Editing a nanobody against thioredoxin 1

The target was thioredoxin 1: MAGTLKHVTDDSFEQDVLKNDKPVLVDFWAAWCGPCRQIAPSLEAIAAEYGDKIEIVKLNIDENPGTAAKYGVMSIPTLNVYQGGEVAKTIVGAKPKAAIVRDLEDFIAD

The starting binder was this nanobody (VHH), numbered sequentially along the chain: EVQLLESGGGEVQPGGSLRLSCAASGFTFSDYYMSWYRQAPGKQREWVSVILTSGSTWYAESVKGRFTISRDNAKNTLYLQMSSLRAEDTAVYYCARYDTTDEHVSVSSWGQGTLVTVKP

Backbone model:
């Protein structure tokens, strides 16, 4: 799956996500997950439009099982928004771009 | 009632092989993605491999080239052929069934597990 979003790992998660000055949306995904592929273009578009307000990164659960387990991710895709080192919002399952943007309004509104 | 019953665990020397089986009942086996997970003492349960309804297979990087997942839909059985076993493969191995929808994939059922011990 081609895309421009940064990939984070179990080893990089603290620095890239938890210690980030901006809110960070983490996409928990796997290559074999059809719904995960469905939302990928929407996440690219949101990152392009709102990147100054929220950072969007991807975490492959096949390669990085520790973080998925730590945050209790039992369903994919799951989108967790981290702010100040804590989960501020969880969005479970694929949904249209507009619905994702609506769920993110607290982080991207002026 | 969904049941998943693992078997085939045991003690093995490093470099050895084992085949795990998971007998499934209470659902149409061929309609579901099936997976293996494992849990070493003191560690979190981790994904090992998945086989899709198409027969496509995916593996955790730590087991690629050593483990082979397969299914026999006529026997309602999931398999994990493990070879070139190492001490770090010691764990309880669990069979899992996924539910899939247009919106997500999630584990819906777990087996009770079978212990694999690779002796040092």
């Amino acid at each position: 799956m081609a895309g421009t979003l940064k990939h984070v790992t179990d080893d990089s998660f603290e620095q890239d996500v938890l210690k980030n000055d901006k809110p960070v949306l983490v996409d928990f995904w796997a290559a074999w997950c059809g719904p995960c592929r469905q939302i990928a273009p929407s996440l690219e578009a949101i990152a392009a439009e709102y990147g100054d307000k929220i950072e969007i990164v991807k975490l492959n659960i096949d390669e990085n099982p520790g973080t998925a387990a730590k945050y209790g991710v039992m369903s994919i895709p799951t989108l967790n928004v981290y702010q100040g080192g804590e989960v501020a919002k969880t969005i479970v399952g694929a949904k249209p771009k507009a619905a994702i943007v609506r769920d993110l309004e607290d982080f991207i509104a002026d | 009632e969904v049941q998943l019953l693992e078997s085939g665990g045991g003690e093995v020397q490093p470099g050895g092989s084992l085949r795990l089986s998971c007998a499934a009942s209470g659902f149409t086996f061929s309609d579901y993605y099936m997976s293996w997970y494992r849990q070493a003492p003191g560690k979190q349960r981790e994904w090992v491999s998945v086989i899709l309804t198409s027969g496509s297979t995916w593996y955790a990087e730590s087991v690629k080239g050593r483990f082979t997942i397969s299914r026999d839909n006529a026997k309602n059985t999931l398999y994990l052929q493990m070879s070139s076993l190492r001490a770090e493969d010691t764990a309880v191995y669990y069979c899992a069934r996924y539910d899939t929808t247009d919106e997500h994939v999630s584990v819906s059922s777990w087996g009770q597990g079978t212990l694999v011990t690779v002796k040092p």

Every structure and every verdict on binding below came from computation rather than experiment.

The first trial, Val50→Tyr in the binder's CDR2, gave a large predicted loss against the starting design. The valine had rested against target Trp32, whereas the tyrosine variant could not be placed on the target with confidence. The ring may have been too big for the space, and the starting design remained the running best.

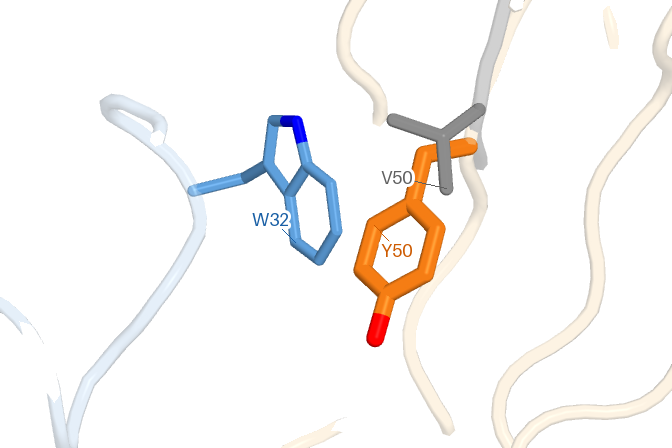
Val50→Tyr beside target Trp32, with the old side chain in gray, the new one in orange and the target in blue. Dashes in these pictures mark polar contacts in a single prediction; the text follows the consensus of the predictions, so the two can differ.

Val50→Ile was predicted to be neutral. Isoleucine keeps valine's branched, nonpolar character while adding one carbon, and it met target Trp32 just as valine had. The site apparently tolerated the extra carbon without profiting from it, so valine stayed.

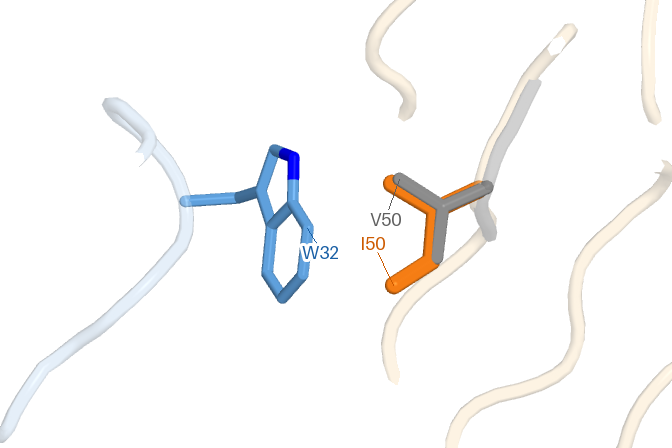
Val50→Ile, shown with target Trp32.

Leu52→Met, also in CDR2, produced no clear predicted change. The flexible methionine took over leucine's nonpolar contact with target Trp32. Elsewhere, the hydrogen bond from binder His104 to target Ser75 disappeared at no evident net cost. The edit was not kept.

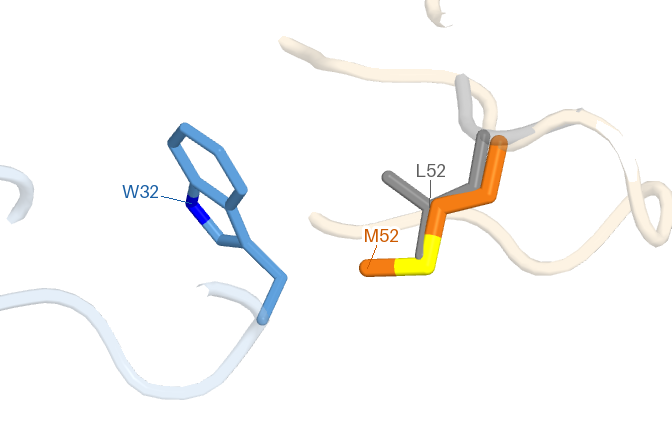
Leu52→Met next to target Trp32.

In CDR3, Glu103→Gln was predicted to be neutral and was set aside. Both residues made a backbone-to-backbone hydrogen bond with target Ala94. Such a bond does not use the side chain, which may explain why removing the negative charge mattered little. Binder His104 again lost its bond to target Ser75.

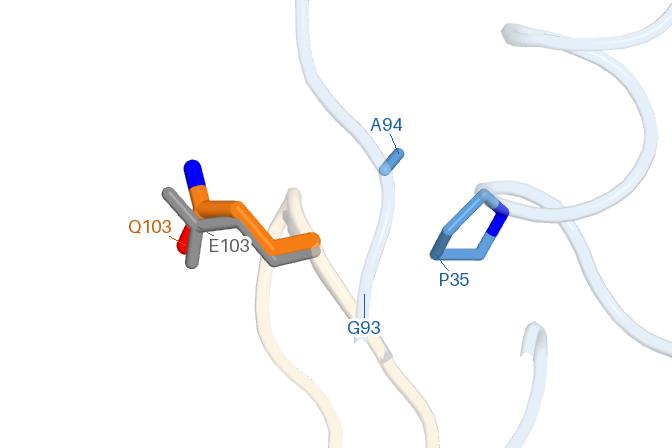
Glu103→Gln with target Pro35, Gly93 and Ala94.

Thr101→Leu in CDR3 was predicted to be deleterious. The small polar threonine and the larger nonpolar leucine each only grazed target Pro35. The bond between binder His104 and target Ser75 was lost, but that had also happened in neutral trials, so the contacts did not explain this result.

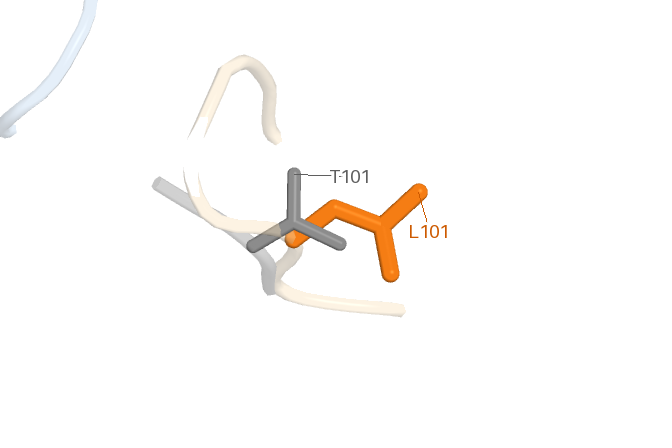
Thr101→Leu, with no target residue near enough to be drawn.

His104→Phe brought neither a predicted gain nor a loss. The histidine in CDR3 had hydrogen-bonded to target Ser75, while phenylalanine, which has no polar ring atoms, lay against target Gly93 instead. New packing may have roughly repaid the lost bond. The running best kept its histidine.

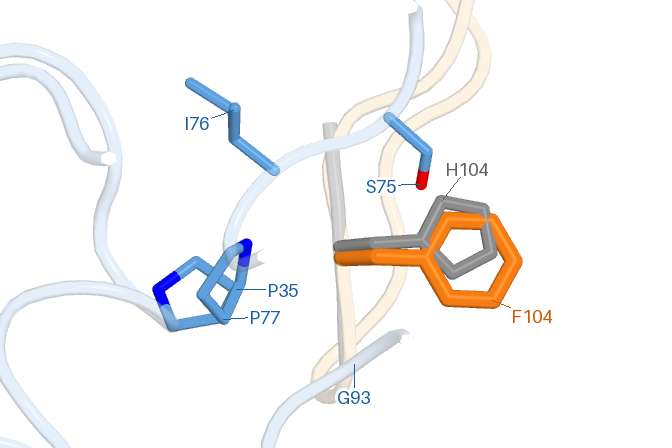
His104→Phe among target Pro35, Ser75, Ile76, Pro77 and Gly93.

At the next CDR3 position, Val105→Leu gave a predicted loss. Valine had packed against target Trp32 while its backbone hydrogen-bonded to that of target Ile76. Leucine kept both interactions, reached target Cys33 and Pro35, and added a backbone hydrogen bond to target Ser75. Binder Tyr37 and Trp110 also met target Met74, and binder Val107 bonded to its backbone, although binder His104 lost its bond to target Ser75. A longer list of contacts therefore did not mean a better design. Perhaps making room for leucine shifted the binder into a poorer overall fit.

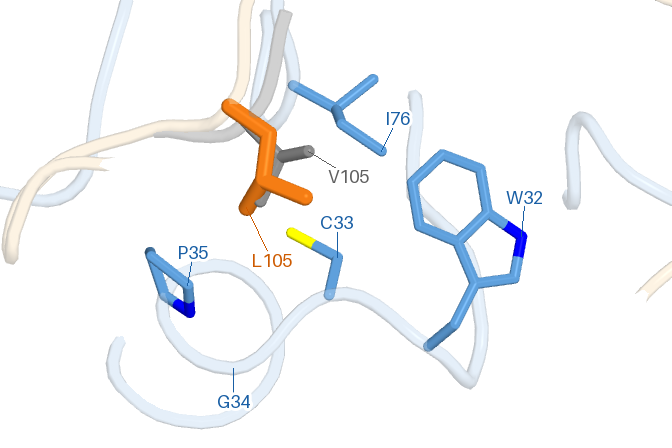
Val105→Leu with target Trp32, Cys33, Gly34, Pro35 and Ile76.

Val105→Phe was predicted to be strongly deleterious. Valine's contact with target Trp32 and backbone bond to target Ile76 gave way to a complex too uncertain to interpret. A plausible reading is that a residue held so close by its backbone had little room for a rigid ring.

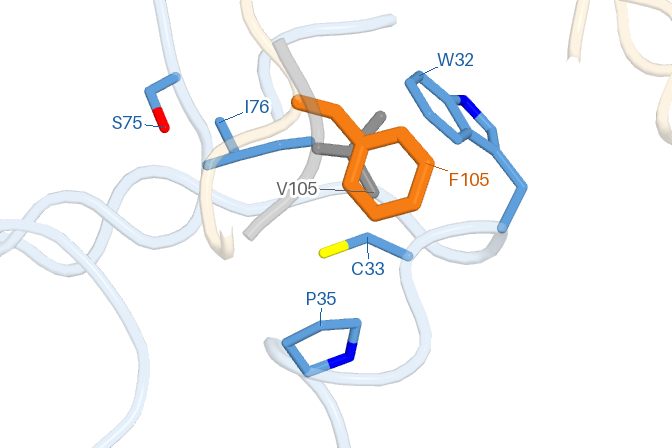
Val105→Phe laid onto the earlier design's pose, with target Trp32, Cys33, Pro35, Ser75 and Ile76.

Back in CDR2, Val50→Phe caused a large predicted loss. Where valine had sat against target Trp32, phenylalanine yielded no reliable binding arrangement. Because it lacks tyrosine's hydroxyl yet fared similarly, while isoleucine was tolerated, the bulk of the ring was the likelier problem at this position.

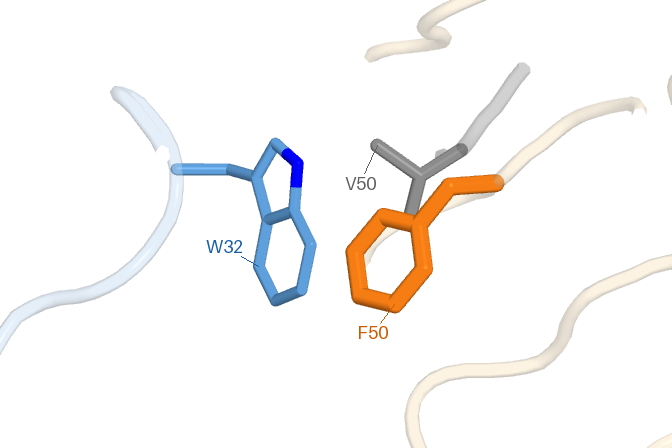
Val50→Phe beside target Trp32.

Val105→Tyr was predicted to be strongly deleterious. The variant had no trustworthy placement, so the fate of valine's contacts with target Trp32 and Ile76 could not be read. Together with leucine and phenylalanine, it suggested a tight limit on size here. The running best was still the starting design.

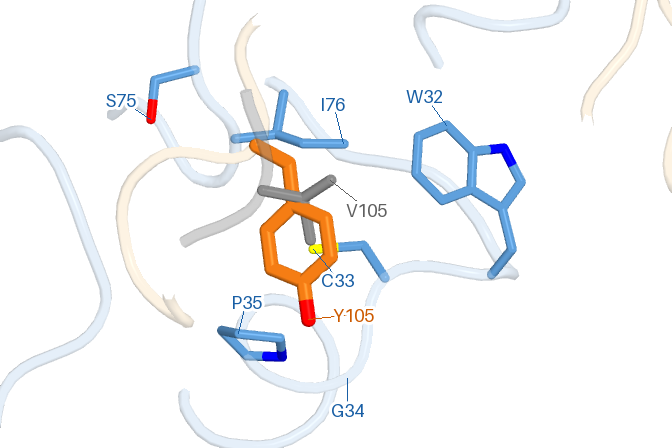
Val105→Tyr superimposed on the earlier design's pose, with target Trp32, Cys33, Gly34, Pro35, Ser75 and Ile76.

Ser106→Asn in CDR3 was predicted to be beneficial. Asparagine lay against target Ser75 as serine had, and the neighbouring binder Val105 picked up a contact with target Pro35. A somewhat longer polar side chain may have suited the target's serine and helped the loop settle, although no new hydrogen bond appeared. This variant became the running best, and later trials carried Asn106.

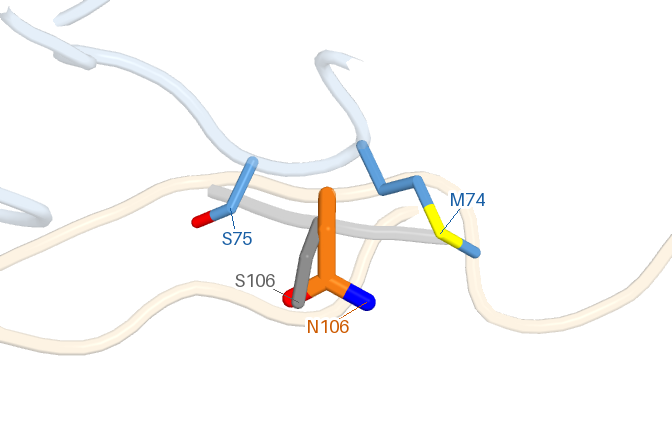
Ser106→Asn with target Met74 and Ser75.

On that background, Trp58→Leu in CDR2 led to a large predicted loss. Leucine still touched target Ala31 and Trp32, the same partners as tryptophan, but binder Tyr33 lost contact with target Trp32. Touching the same residues is not the same as covering them equally well, and leucine probably could not replace the broad, flat surface of the indole ring.

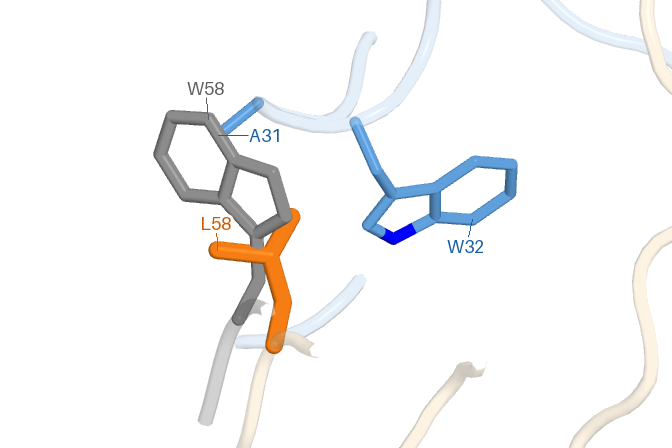
Trp58→Leu alongside target Ala31 and Trp32.

Tyr98→Trp in CDR3 was predicted to be strongly deleterious. Both rings packed against target Trp32. The variant also gained contacts from binder Gln44 to target Ala69 and from binder Trp110 to target Met74, plus a backbone hydrogen bond between binder Val107 and that methionine. These scattered changes hinted that the larger ring had nudged the binder into a less favorable seat.

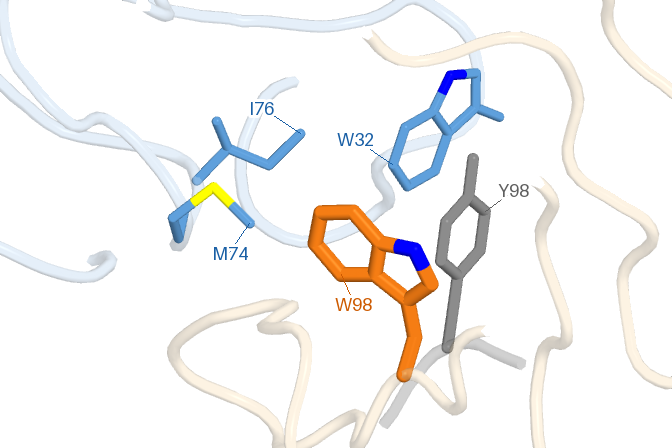
Tyr98→Trp with target Trp32, Met74 and Ile76.

Trp58→Arg gave a large predicted loss. Arginine left tryptophan's partners, target Ala31 and Trp32, and lay against target Asp62. Binder Trp47 lost its contact with target Trp32, as did binder Val105 with target Pro35. New contacts from binder Tyr37, Gln44 and Leu52 to target Met74, Ala69 and Trp32, respectively, did not compensate. Placing a positive side chain near an aspartate sounds attractive, but both substitutions at position 58 suggested that the aromatic surface mattered more.

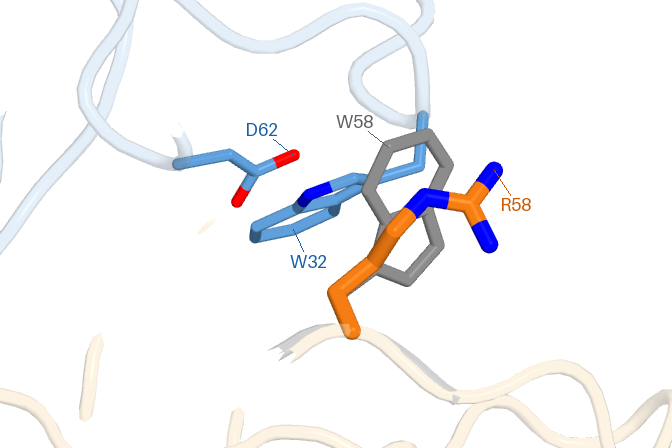
Trp58→Arg with the old binder laid onto the new pose, showing target Trp32 and Asp62.

Tyr98→Ile produced a predicted gain. Isoleucine maintained the contact with target Trp32, while binder Val105 exchanged its packing against target Pro35 for packing against target Cys33 and Ile76. Given the result with tryptophan, a compact nonpolar residue at position 98 probably let CDR3 sit more comfortably on the target. Ile98 joined Asn106 in the running best.

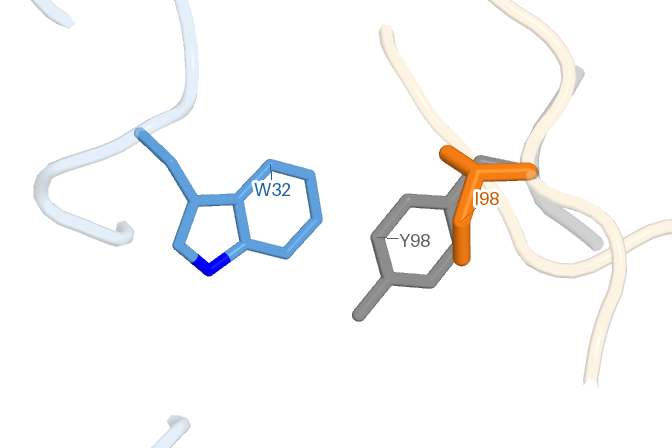
Tyr98→Ile next to target Trp32.

Asp102→Ser in CDR3 was predicted to be neutral. Either residue made only glancing contact with target Pro35, Gln38 and Ala94. At this fringe of the interface the negative charge seemed to matter little, and the aspartate stayed.

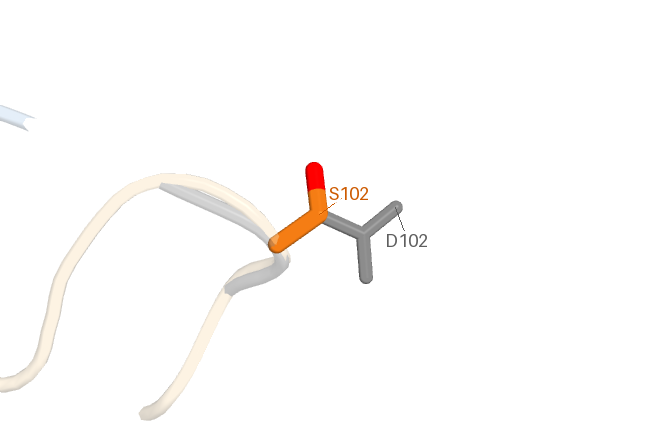
Asp102→Ser, with no target residue within drawing distance.

Val105→Phe, now tried on the design carrying Ser106→Asn + Tyr98→Ile, again gave a large predicted loss. Valine had been nestled among target Trp32, Cys33 and Ile76, with its backbone bonded to Ile76, and the variant could not be positioned reliably. The retained edits had apparently opened no room for a ring.

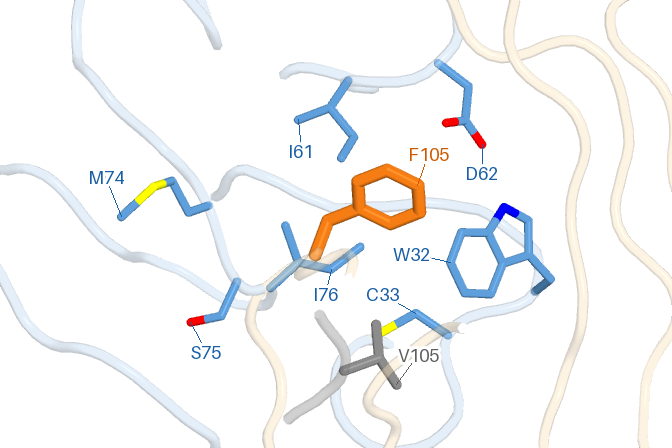
Val105→Phe laid onto the earlier design's pose, with target residues including Trp32, Cys33, Met74, Ser75 and Ile76.

His104→Trp was predicted to be beneficial and was kept. In the running best, histidine had packed against target Ser75. Tryptophan preserved that contact, and binder Asn106 gained a hydrogen bond to the same serine. The broader indole may have covered this surface better and helped align the asparagine. Aromatic character alone seemed insufficient, since phenylalanine had been neutral, though on an earlier background.

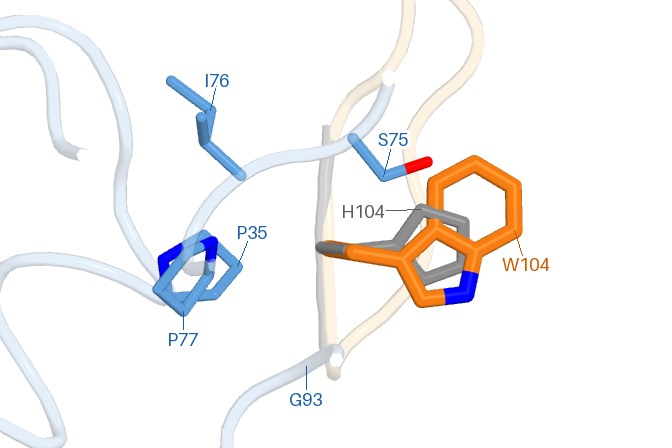
His104→Trp among target Pro35, Ser75, Ile76, Pro77 and Gly93.

The overall best design carried Tyr98→Ile + His104→Trp + Ser106→Asn, all in CDR3. It showed a large predicted gain over the start, and its interface was modelled with confidence.

Its sequence was: EVQLLESGGGEVQPGGSLRLSCAASGFTFSDYYMSWYRQAPGKQREWVSVILTSGSTWYAESVKGRFTISRDNAKNTLYLQMSSLRAEDTAVYYCARIDTTDEWVNVSSWGQGTLVTVKP

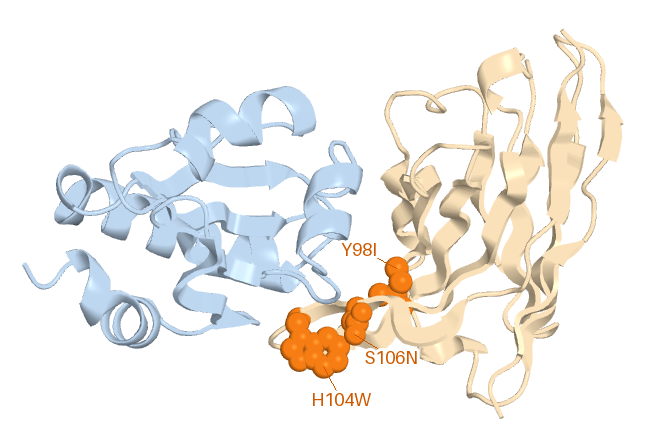
The whole final complex, with the target in pale blue, the binder in pale orange and the side chains that differ from the start as orange spheres.

Taken together, the predictions favored a binder that surrounded target Trp32 with nonpolar side chains of well-matched size. In the final design these were binder Tyr33, Trp47, Val50, Trp58, Ile98 and Val105. Position 58 did best with a broad tryptophan spanning target Ala31 and Trp32. Positions 50, 98 and 105 preferred compact, branched residues: valine or isoleucine at 50, isoleucine at 98 and valine at 105. The framework also contributed, with binder Gln44 against target Pro65 and Gly66 and binder Trp47 against target Asp62, but neither position was edited.

The predictions also favored a CDR3 lying along the target's loops, with backbone hydrogen bonds from binder Glu103 to target Ala94 and from binder Val105 to target Ile76. Target Ser75 was best served by tryptophan packing from binder position 104 and a hydrogen-bonding asparagine at 106. The substitutions tried at binder positions 52, 102 and 103 made little difference.

The edits to avoid, by these predictions, were aromatic rings at binder positions 50 and 105, tryptophan at 98, leucine at 101 or 105, and leucine or arginine in place of Trp58. Extra contacts were an unreliable guide on their own, since every variant that gained them at target Met74 came with a predicted loss.